# Changing a minibinder against a Pseudomonas DUF2300 protein

The target is a DUF2300 domain-containing protein from Pseudomonas.

Target sequence: MDNPVASCEALPAAQDWLQKQRRGWRQRLESEVGYNEVNTFAVCRLAFGNPYVDRERQRIYVRGVLSLQDRLDLTHEYLHLAFDAHPNGQDETYIEGLARHLLLE

Starting binder: NEERERRRNDFRARRAARRFPREFKEIVREYDRRAERLRRRYWRGEISYREYRREYRKLDREGFRLIRKLARRRRRQ

Predicted structure:
Amino acid sequence: MDNPVASCEALPAAQDWLQKQRRGWRQRLESEVGYNEVNTFAVCRLAFGNPYVDRERQRIYVRGVLSLQDRLDLTHEYLHLAFDAHPNGQDETYIEGLARHLLLE
Amino acid sequence: NEERERRRNDFRARRAARRFPREFKEIVREYDRRAERLRRRYWRGEISYREYRREYRKLDREGFRLIRKLARRRRRQ
């Protein structure tokens, strides 16, 4: 049995987009308390439901890649990984607010 | 806990999609239609992020209930 969660249908466009944004956000995010940049992760297709992260495997599961909401979801989940060591990583309002700031401002 | 639950639900959805692709597609279409309407309200500022999350969780519960029901159905040929 392959690990039931080990399957990752890759989303290369989303992964490339997020890696580019990660590098672009570096200066802005380095001042955020609890931020640890995550360089290695995979973006995987989610068949149904809400986006999520698999922290053990450093995977981000999202439904798609095209819409602004898809990009917000990618950003939101990346920030969960990047703040994993700090209570801010558990604060949905903080994470969403920061994600919106990064994408819209 | 939540992360594990989400992984299990994702696995169930993939199985249901394989076994009953037409029915799964219908569930996804309806879910996405409702999610799109909710997303537009959130972007327009008509609901807060907390309200958006609460309503989205309801959509998820409804959708996964249908997925589980579908996954338990006997395949007819």
């Amino acid at each position: 049995m392959d690990n039931p969660v080990a399957s990752c249908e890759a989303l290369p466009a989303a992964q490339d987009w997020l890696q580019k944004q990660r590098r672009g956000w570096r200066q802005r995010l380095e001042s955020e308390v609890g931020y640890n940049e995550v360089n290695t992760f995979a973006v995987c297709r989610l068949a149904f439901g809400n986006p999520y992260v698999d922290r053990e495997r450093q995977r981000i599961y999202v439904r798609g890649v095209l819409s602004l909401q898809d990009r917000l979801d990618l950003t939101h989940e990346y920030l969960h990984l990047a703040f994993d060591a700090h209570p801010n990583g558990q604060d949905e309002t903080y994470i969403e607010g920061l994600a919106r700031h990064l994408l819209l401002e | 806990n939540e992360e594990r639950e989400r992984r299990r639900n994702d696995f169930r959805a993939r199985r249901a999609a394989r076994r009953f692709p037409r029915e799964f597609k219908e569930i996804v279409r309806e879910y996405d239609r409702r999610a799109e309407r909710l997303r537009r309200r959130y972007w327009r500022g008509e609901i807060s992020y907390r309200e958006y999350r609460r309503e989205y969780r309801k959509l998820d519960r409804e959708g996964f209930r249908l997925i589980r029901k579908l996954a338990r159905r006997r395949r007819r040929q």

Every structure and effect described here is a prediction, and none rests on a binding measurement.

## D10R and G63F

What happens when the binder takes D10R in helix 1 and G63F in helix 3? The pair is predicted to impair binding severely. D10 originally rests against target L46, and G63 only grazes target F48. With both side chains enlarged, the binder has no reliable placement, so there are no new contacts to interpret. Crowding at either site is possible, and the starting design remains the baseline.

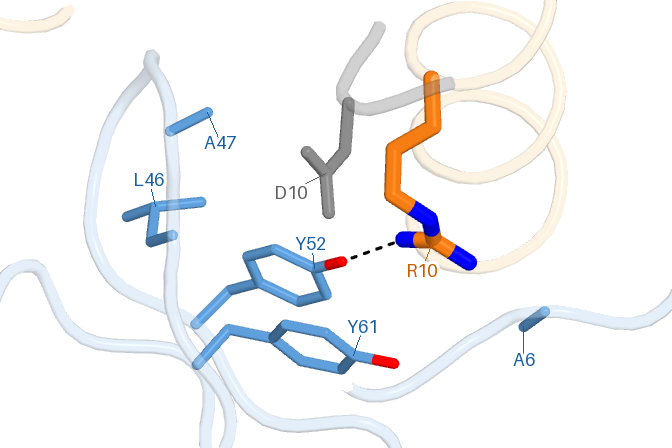
D10R near target A6, L46, A47, Y52 and Y61, with the old side chain gray, the new one orange and target residues blue. In every panel, a dashed line is a polar contact in that particular model; the text counts only contacts that most of the models share.

## Y31R

How does arginine compare with tyrosine in helix 2? Y31R is predicted to impair binding and is dropped. Both side chains lie against target F48 and G49, and arginine even adds hydrogen bonds to N50 and the G49 backbone. However, it also brings positive charge close to target R63. That repulsion, along with the loss of a flat ring, may outweigh the new bonds.

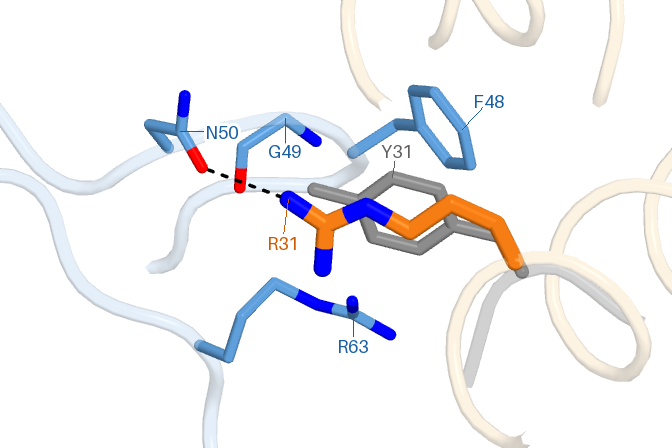
Y31R beside target F48, G49, N50 and R63.

## D60S

What does a small, neutral residue do at position 60 of helix 3? Predicted binding is about the same with D60S, so the baseline stands. Aspartate both packs against target N50 and hydrogen-bonds to it, while serine keeps only the bond. This suggests that a short polar group can serve here without a negative charge.

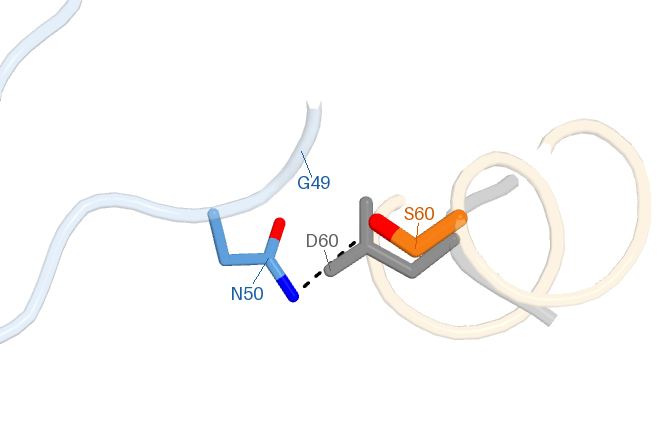
D60S next to target G49 and N50.

## D10H

How does histidine fare at position 10? D10H is predicted to improve binding and becomes the baseline. Where aspartate touches only target L46, histidine nestles among A6, L46, A47, Y52 and Y61, hydrogen-bonding to Y52 and the A47 backbone. A compact ring with polar nitrogens probably suits this largely nonpolar site better than a carboxylate does. Nearby, binder R14 trades a bond to the target's R45 backbone for bonds to S7.

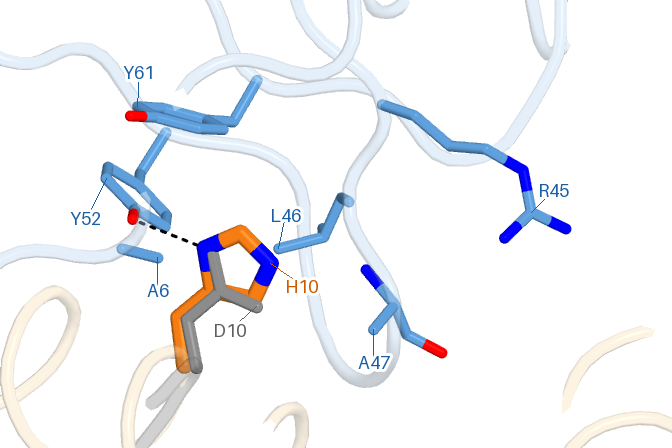
D10H among target A6, R45, L46, A47, Y52 and Y61.

## R14E

What follows from reversing the charge one turn further along helix 1? The prediction is that R14E improves binding, and it joins D10H in the baseline. Arginine forms a salt bridge with target E9 and packs against E9 and A47. Glutamate gives these up, lies against target A6 and S7, and keeps hydrogen bonds to the S7 side chain and backbone. The shorter residue may fit this loop more comfortably, though the contacts alone do not explain the gain.

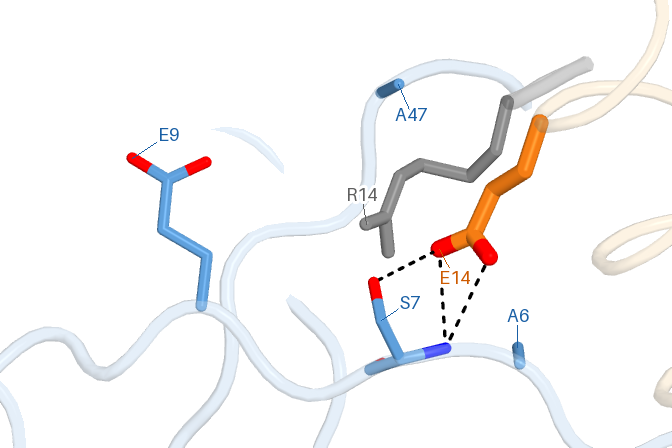
R14E with target A6, S7, E9 and A47.

## R6A

What if binder R6, in helix 1, is trimmed to alanine? This mutant is predicted to impair binding and is set aside. Alanine still touches target Y52 but cannot make arginine's hydrogen bond to the N50 backbone. Binder Y31 loses its bond to that backbone too, so the long side chain may help hold the binder against this target loop.

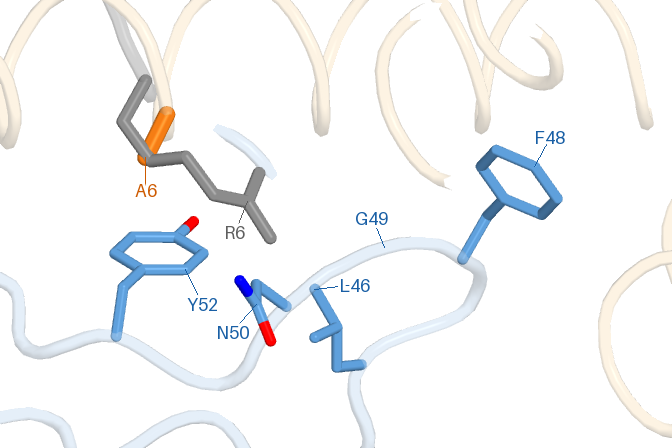
R6A near target L46, F48, G49, N50 and Y52.

## R53H and F64H

What do two histidines in helix 3 bring? Together, R53H and F64H are predicted to improve binding, and both are carried forward. Their partners stay the same: position 53 packs against target E92, and position 64 against target F48. Elsewhere, binder Y31 gains hydrogen bonds to the target's N50 side chain and G49 backbone. Better seating on that loop could explain the gain, but neither change can be credited alone.

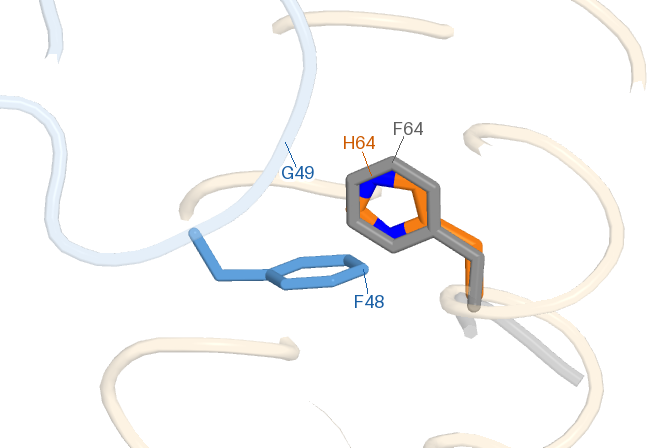
F64H beside target F48 and G49.

## Y31A

How does the baseline respond to alanine at position 31? Y31A is predicted to impair binding, so tyrosine stays. Alanine retains contact with target F48 but loses the packing on G49 and the hydrogen bonds to G49 and N50. Farther off, binder R7 loses its salt bridges to target D54 and E56. A methyl group seems too small to take over tyrosine's role.

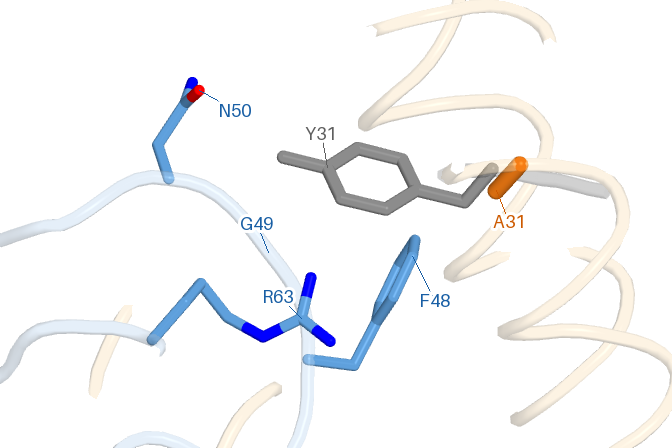
Y31A with target F48, G49, N50 and R63.

## Y31F

And what about phenylalanine, which is tyrosine without the hydroxyl? The predicted effect of Y31F is also to impair binding, and it is not kept. The ring still covers target F48 and G49, but the hydrogen bonds disappear, and binder I27 and Y56 lose contacts with the same loop. Taken with arginine and alanine, this suggests that the site wants an uncharged ring and a polar tip together.

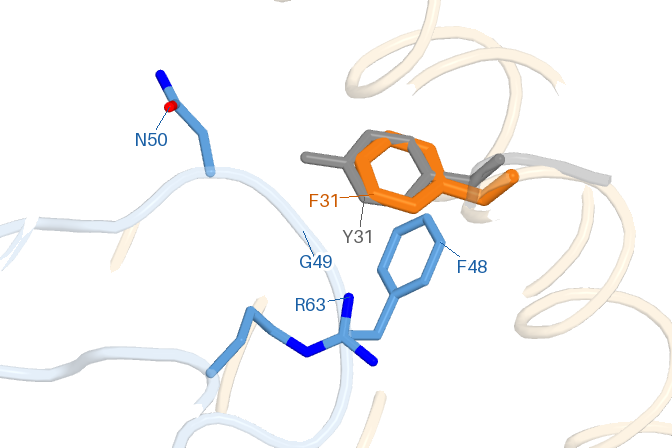
Y31F against target F48, G49, N50 and R63.

## F11V and D60N

What comes of pairing F11V in helix 1 with D60N in helix 3? Predicted binding hardly moves, and neither change is adopted. Phenylalanine touches target P4, whereas valine touches P4, V5 and A6. Asparagine preserves aspartate's packing on target N50 and its hydrogen bond to that residue's backbone. As with serine, the charge at position 60 appears dispensable.

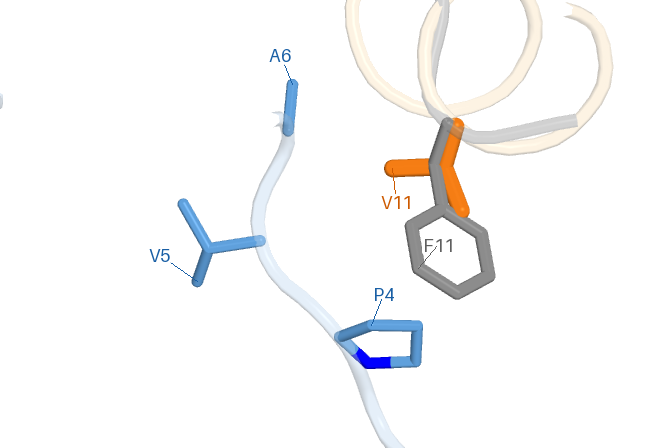
F11V alongside target P4, V5 and A6.

## R39L and D60K

Where do R39L in helix 2 and D60K in helix 3 take the design? They are predicted to impair binding sharply and are discarded. R39 lies against target Q69, while leucine meets S67 and L68 instead. Lysine hydrogen-bonds to target N50 but lacks aspartate's packing, and helix 1 rearranges its contacts around target D54. The binder appears to shift, perhaps because lysine is too long here, although R39L could equally be responsible.

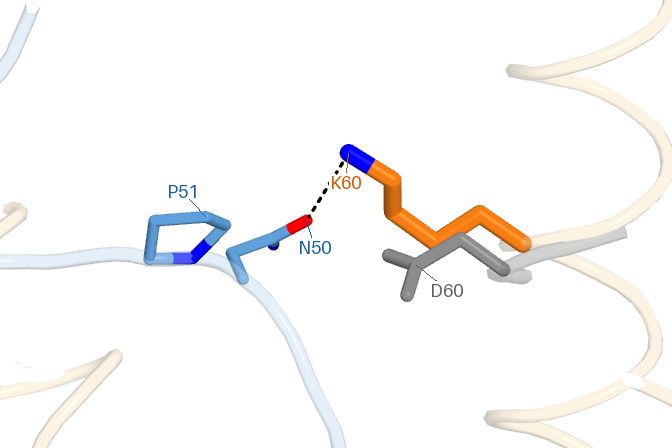
D60K near target N50 and P51, with the old binder overlaid on the new pose.

## E14Q and H53F

How do E14Q and H53F behave together? Binding is predicted to stay roughly level, leaving the baseline in place. Glutamine keeps glutamate's packing on target A6 and its hydrogen bonds to S7, while phenylalanine rests on target E92 as histidine does. Unless the two effects cancel, length and hydrogen bonding probably matter more than negative charge at position 14.

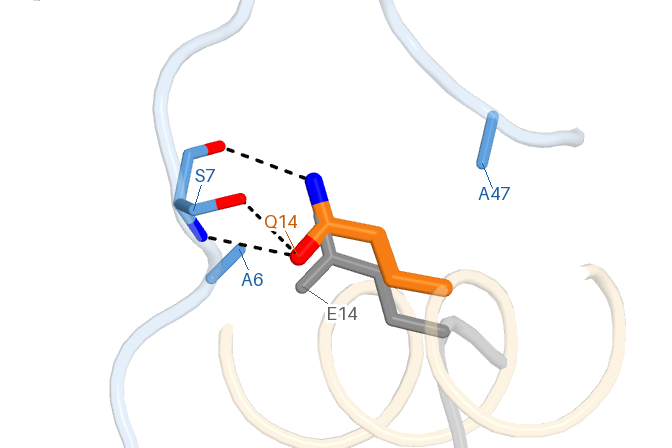
E14Q beside target A6, S7 and A47.

## F11V

What does F11V do on its own? It makes no real difference to predicted binding, and F11 is retained. Valine again extends the contact from target P4 to V5 and A6, while binder R7 loses its salt bridge to target E56. Touching more residues need not mean a better fit. The result also suggests that D60N was close to neutral in the earlier pair.

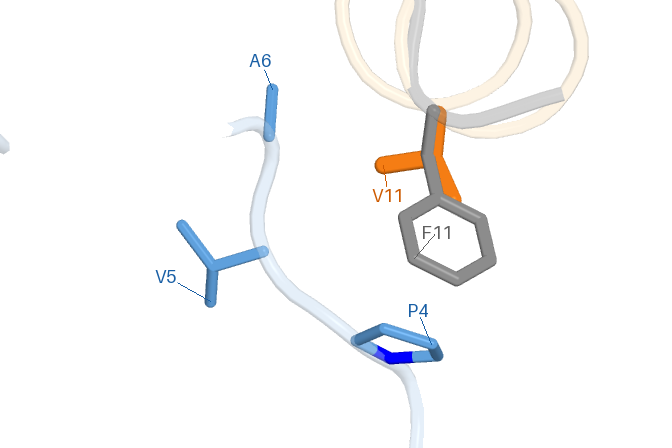
F11V by itself, next to target P4, V5 and A6.

## Y49F

What is the effect of removing the hydroxyl from Y49 in helix 3? Y49F leaves predicted binding essentially unchanged and is not taken up. The hydrogen bond to target E92 goes, but the ring still lies across E92, T93 and E96. The change is chemically the same as Y31F, yet this hydroxyl seems to add little, perhaps because water can satisfy the glutamate just as well.

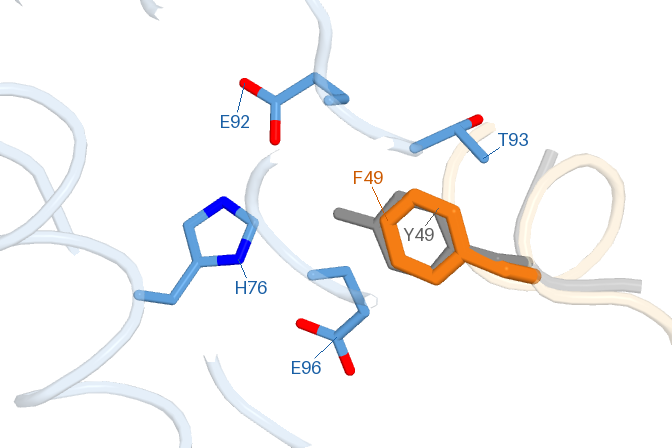
Y49F with target H76, E92, T93 and E96.

## F24I and V28A

What if two nonpolar residues in helix 2 shrink, through F24I and V28A? The mutant is predicted to bind about as well as the baseline, which is kept. F24 packs against target A47 and F48, whereas isoleucine makes no lasting target contact. Alanine at 28 still reaches F48. Binder I27, Y31, H64 and I67 also surround that ring, which may be why the loss is tolerated.

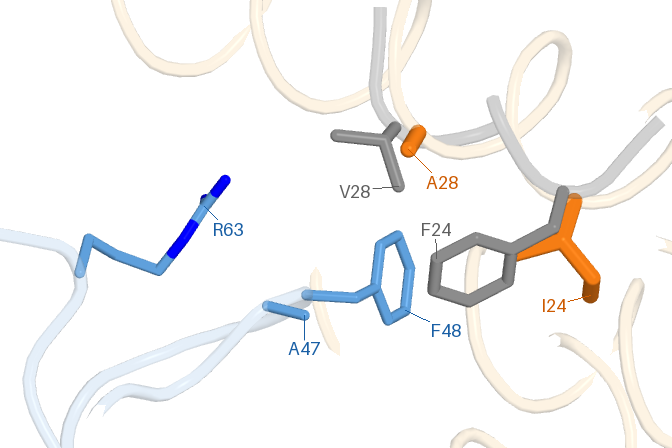
F24I and V28A near target A47, F48 and R63.

## E14Y and Y56R

How does the binder handle E14Y in helix 1 with Y56R in helix 3? This combination is predicted to impair binding greatly, so both are rejected. Tyrosine at 14 leaves target A6 and S7 for F48. Arginine at 56 hydrogen-bonds to target N50 but loses the ring's packing on N50 and P51. Binder E3 also loses its bond to the target's R55 backbone, suggesting that helix 1 is displaced. Either change, or both, could be the cause.

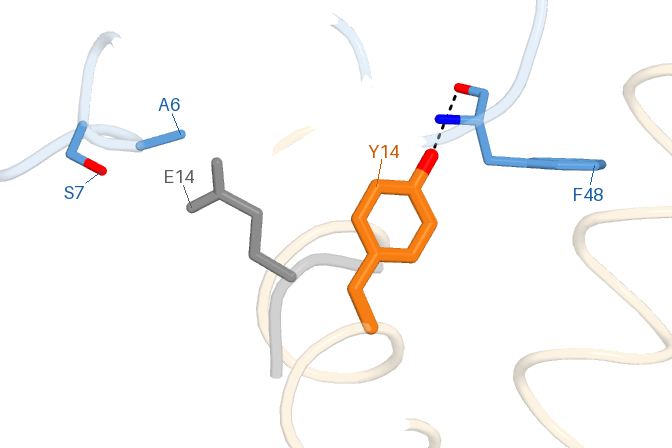
E14Y among target A6, S7 and F48.

## F11W

What does a larger ring do at position 11? With F11W, predicted binding holds about steady, and the baseline is unaltered. Tryptophan packs against target P4 just as phenylalanine does, finding no further partner. Since valine performs similarly, this spot near the target's N-terminus appears to accept nonpolar side chains of quite different sizes.

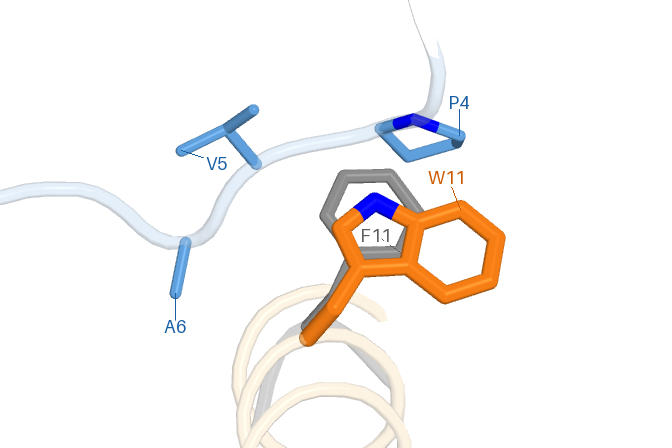
F11W next to target P4, V5 and A6.

## Y42P

What happens when proline replaces Y42 in helix 2? Y42P is predicted to have little net effect on binding and is left out. Tyrosine hydrogen-bonds to target E96 and packs against E96 and R100, while proline only brushes R100. Proline can also disturb a helix, but here its neighbours may compensate: binder Y49 moves from target E92 toward G97 and R100, and binder H53 gains a hydrogen bond to E96.

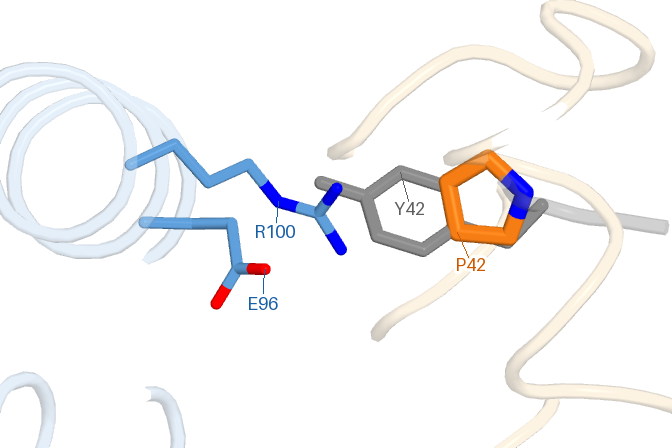
Y42P beside target E96 and R100.

## The resulting design

The best design carries D10H, R14E, R53H and F64H. It is predicted to bind far better than the starting binder, with a confidently modelled interface.

Final binder: NEERERRRNHFRAERAARRFPREFKEIVREYDRRAERLRRRYWRGEISYREYHREYRKLDREGHRLIRKLARRRRRQ

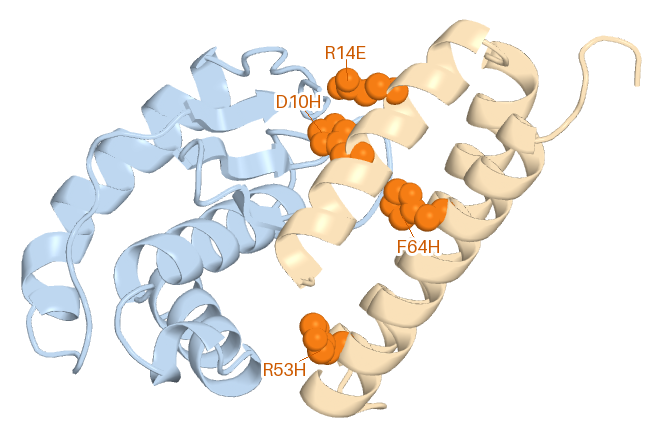
The whole final complex, with the target pale blue, the binder pale orange and side chains that differ from the start as orange spheres.

## What this target wants

The predictions favor a close fit around the target loop from L46 to P51 and the strand residue Y52. Binder position 31 does best with tyrosine, which offers a ring to target F48 and G49 and a hydroxyl to the loop's polar groups. Position 10 favors histidine, a compact polar ring among target A6, L46, Y52 and Y61. Position 6 prefers arginine to alanine, probably for its reach to the loop backbone.

Position 14 suits a medium-length hydrogen-bonding residue facing target S7, glutamate or apparently glutamine. Position 60 accepts short polar residues against target N50. Histidines at 53 and 64 are favored as a pair.

Binder E3, R7 and D32 form salt bridges to target R55, D54 and E56, and R63 respectively, and binder W43 lies against target L72, R100 and L104. These positions were never varied, so their importance is untested. Positions 11, 24, 28, 42 and 49 tolerate the replacements tried, without predicted gain.

The predictions argue against arginine, alanine or phenylalanine at 31 and alanine at 6. They argue most strongly against D10R with G63F, R39L with D60K, and E14Y with Y56R. Each pair puts a long, positively charged side chain beside the target's L46 to P51 loop, which is reason for caution there, though no mutant isolates that as the cause.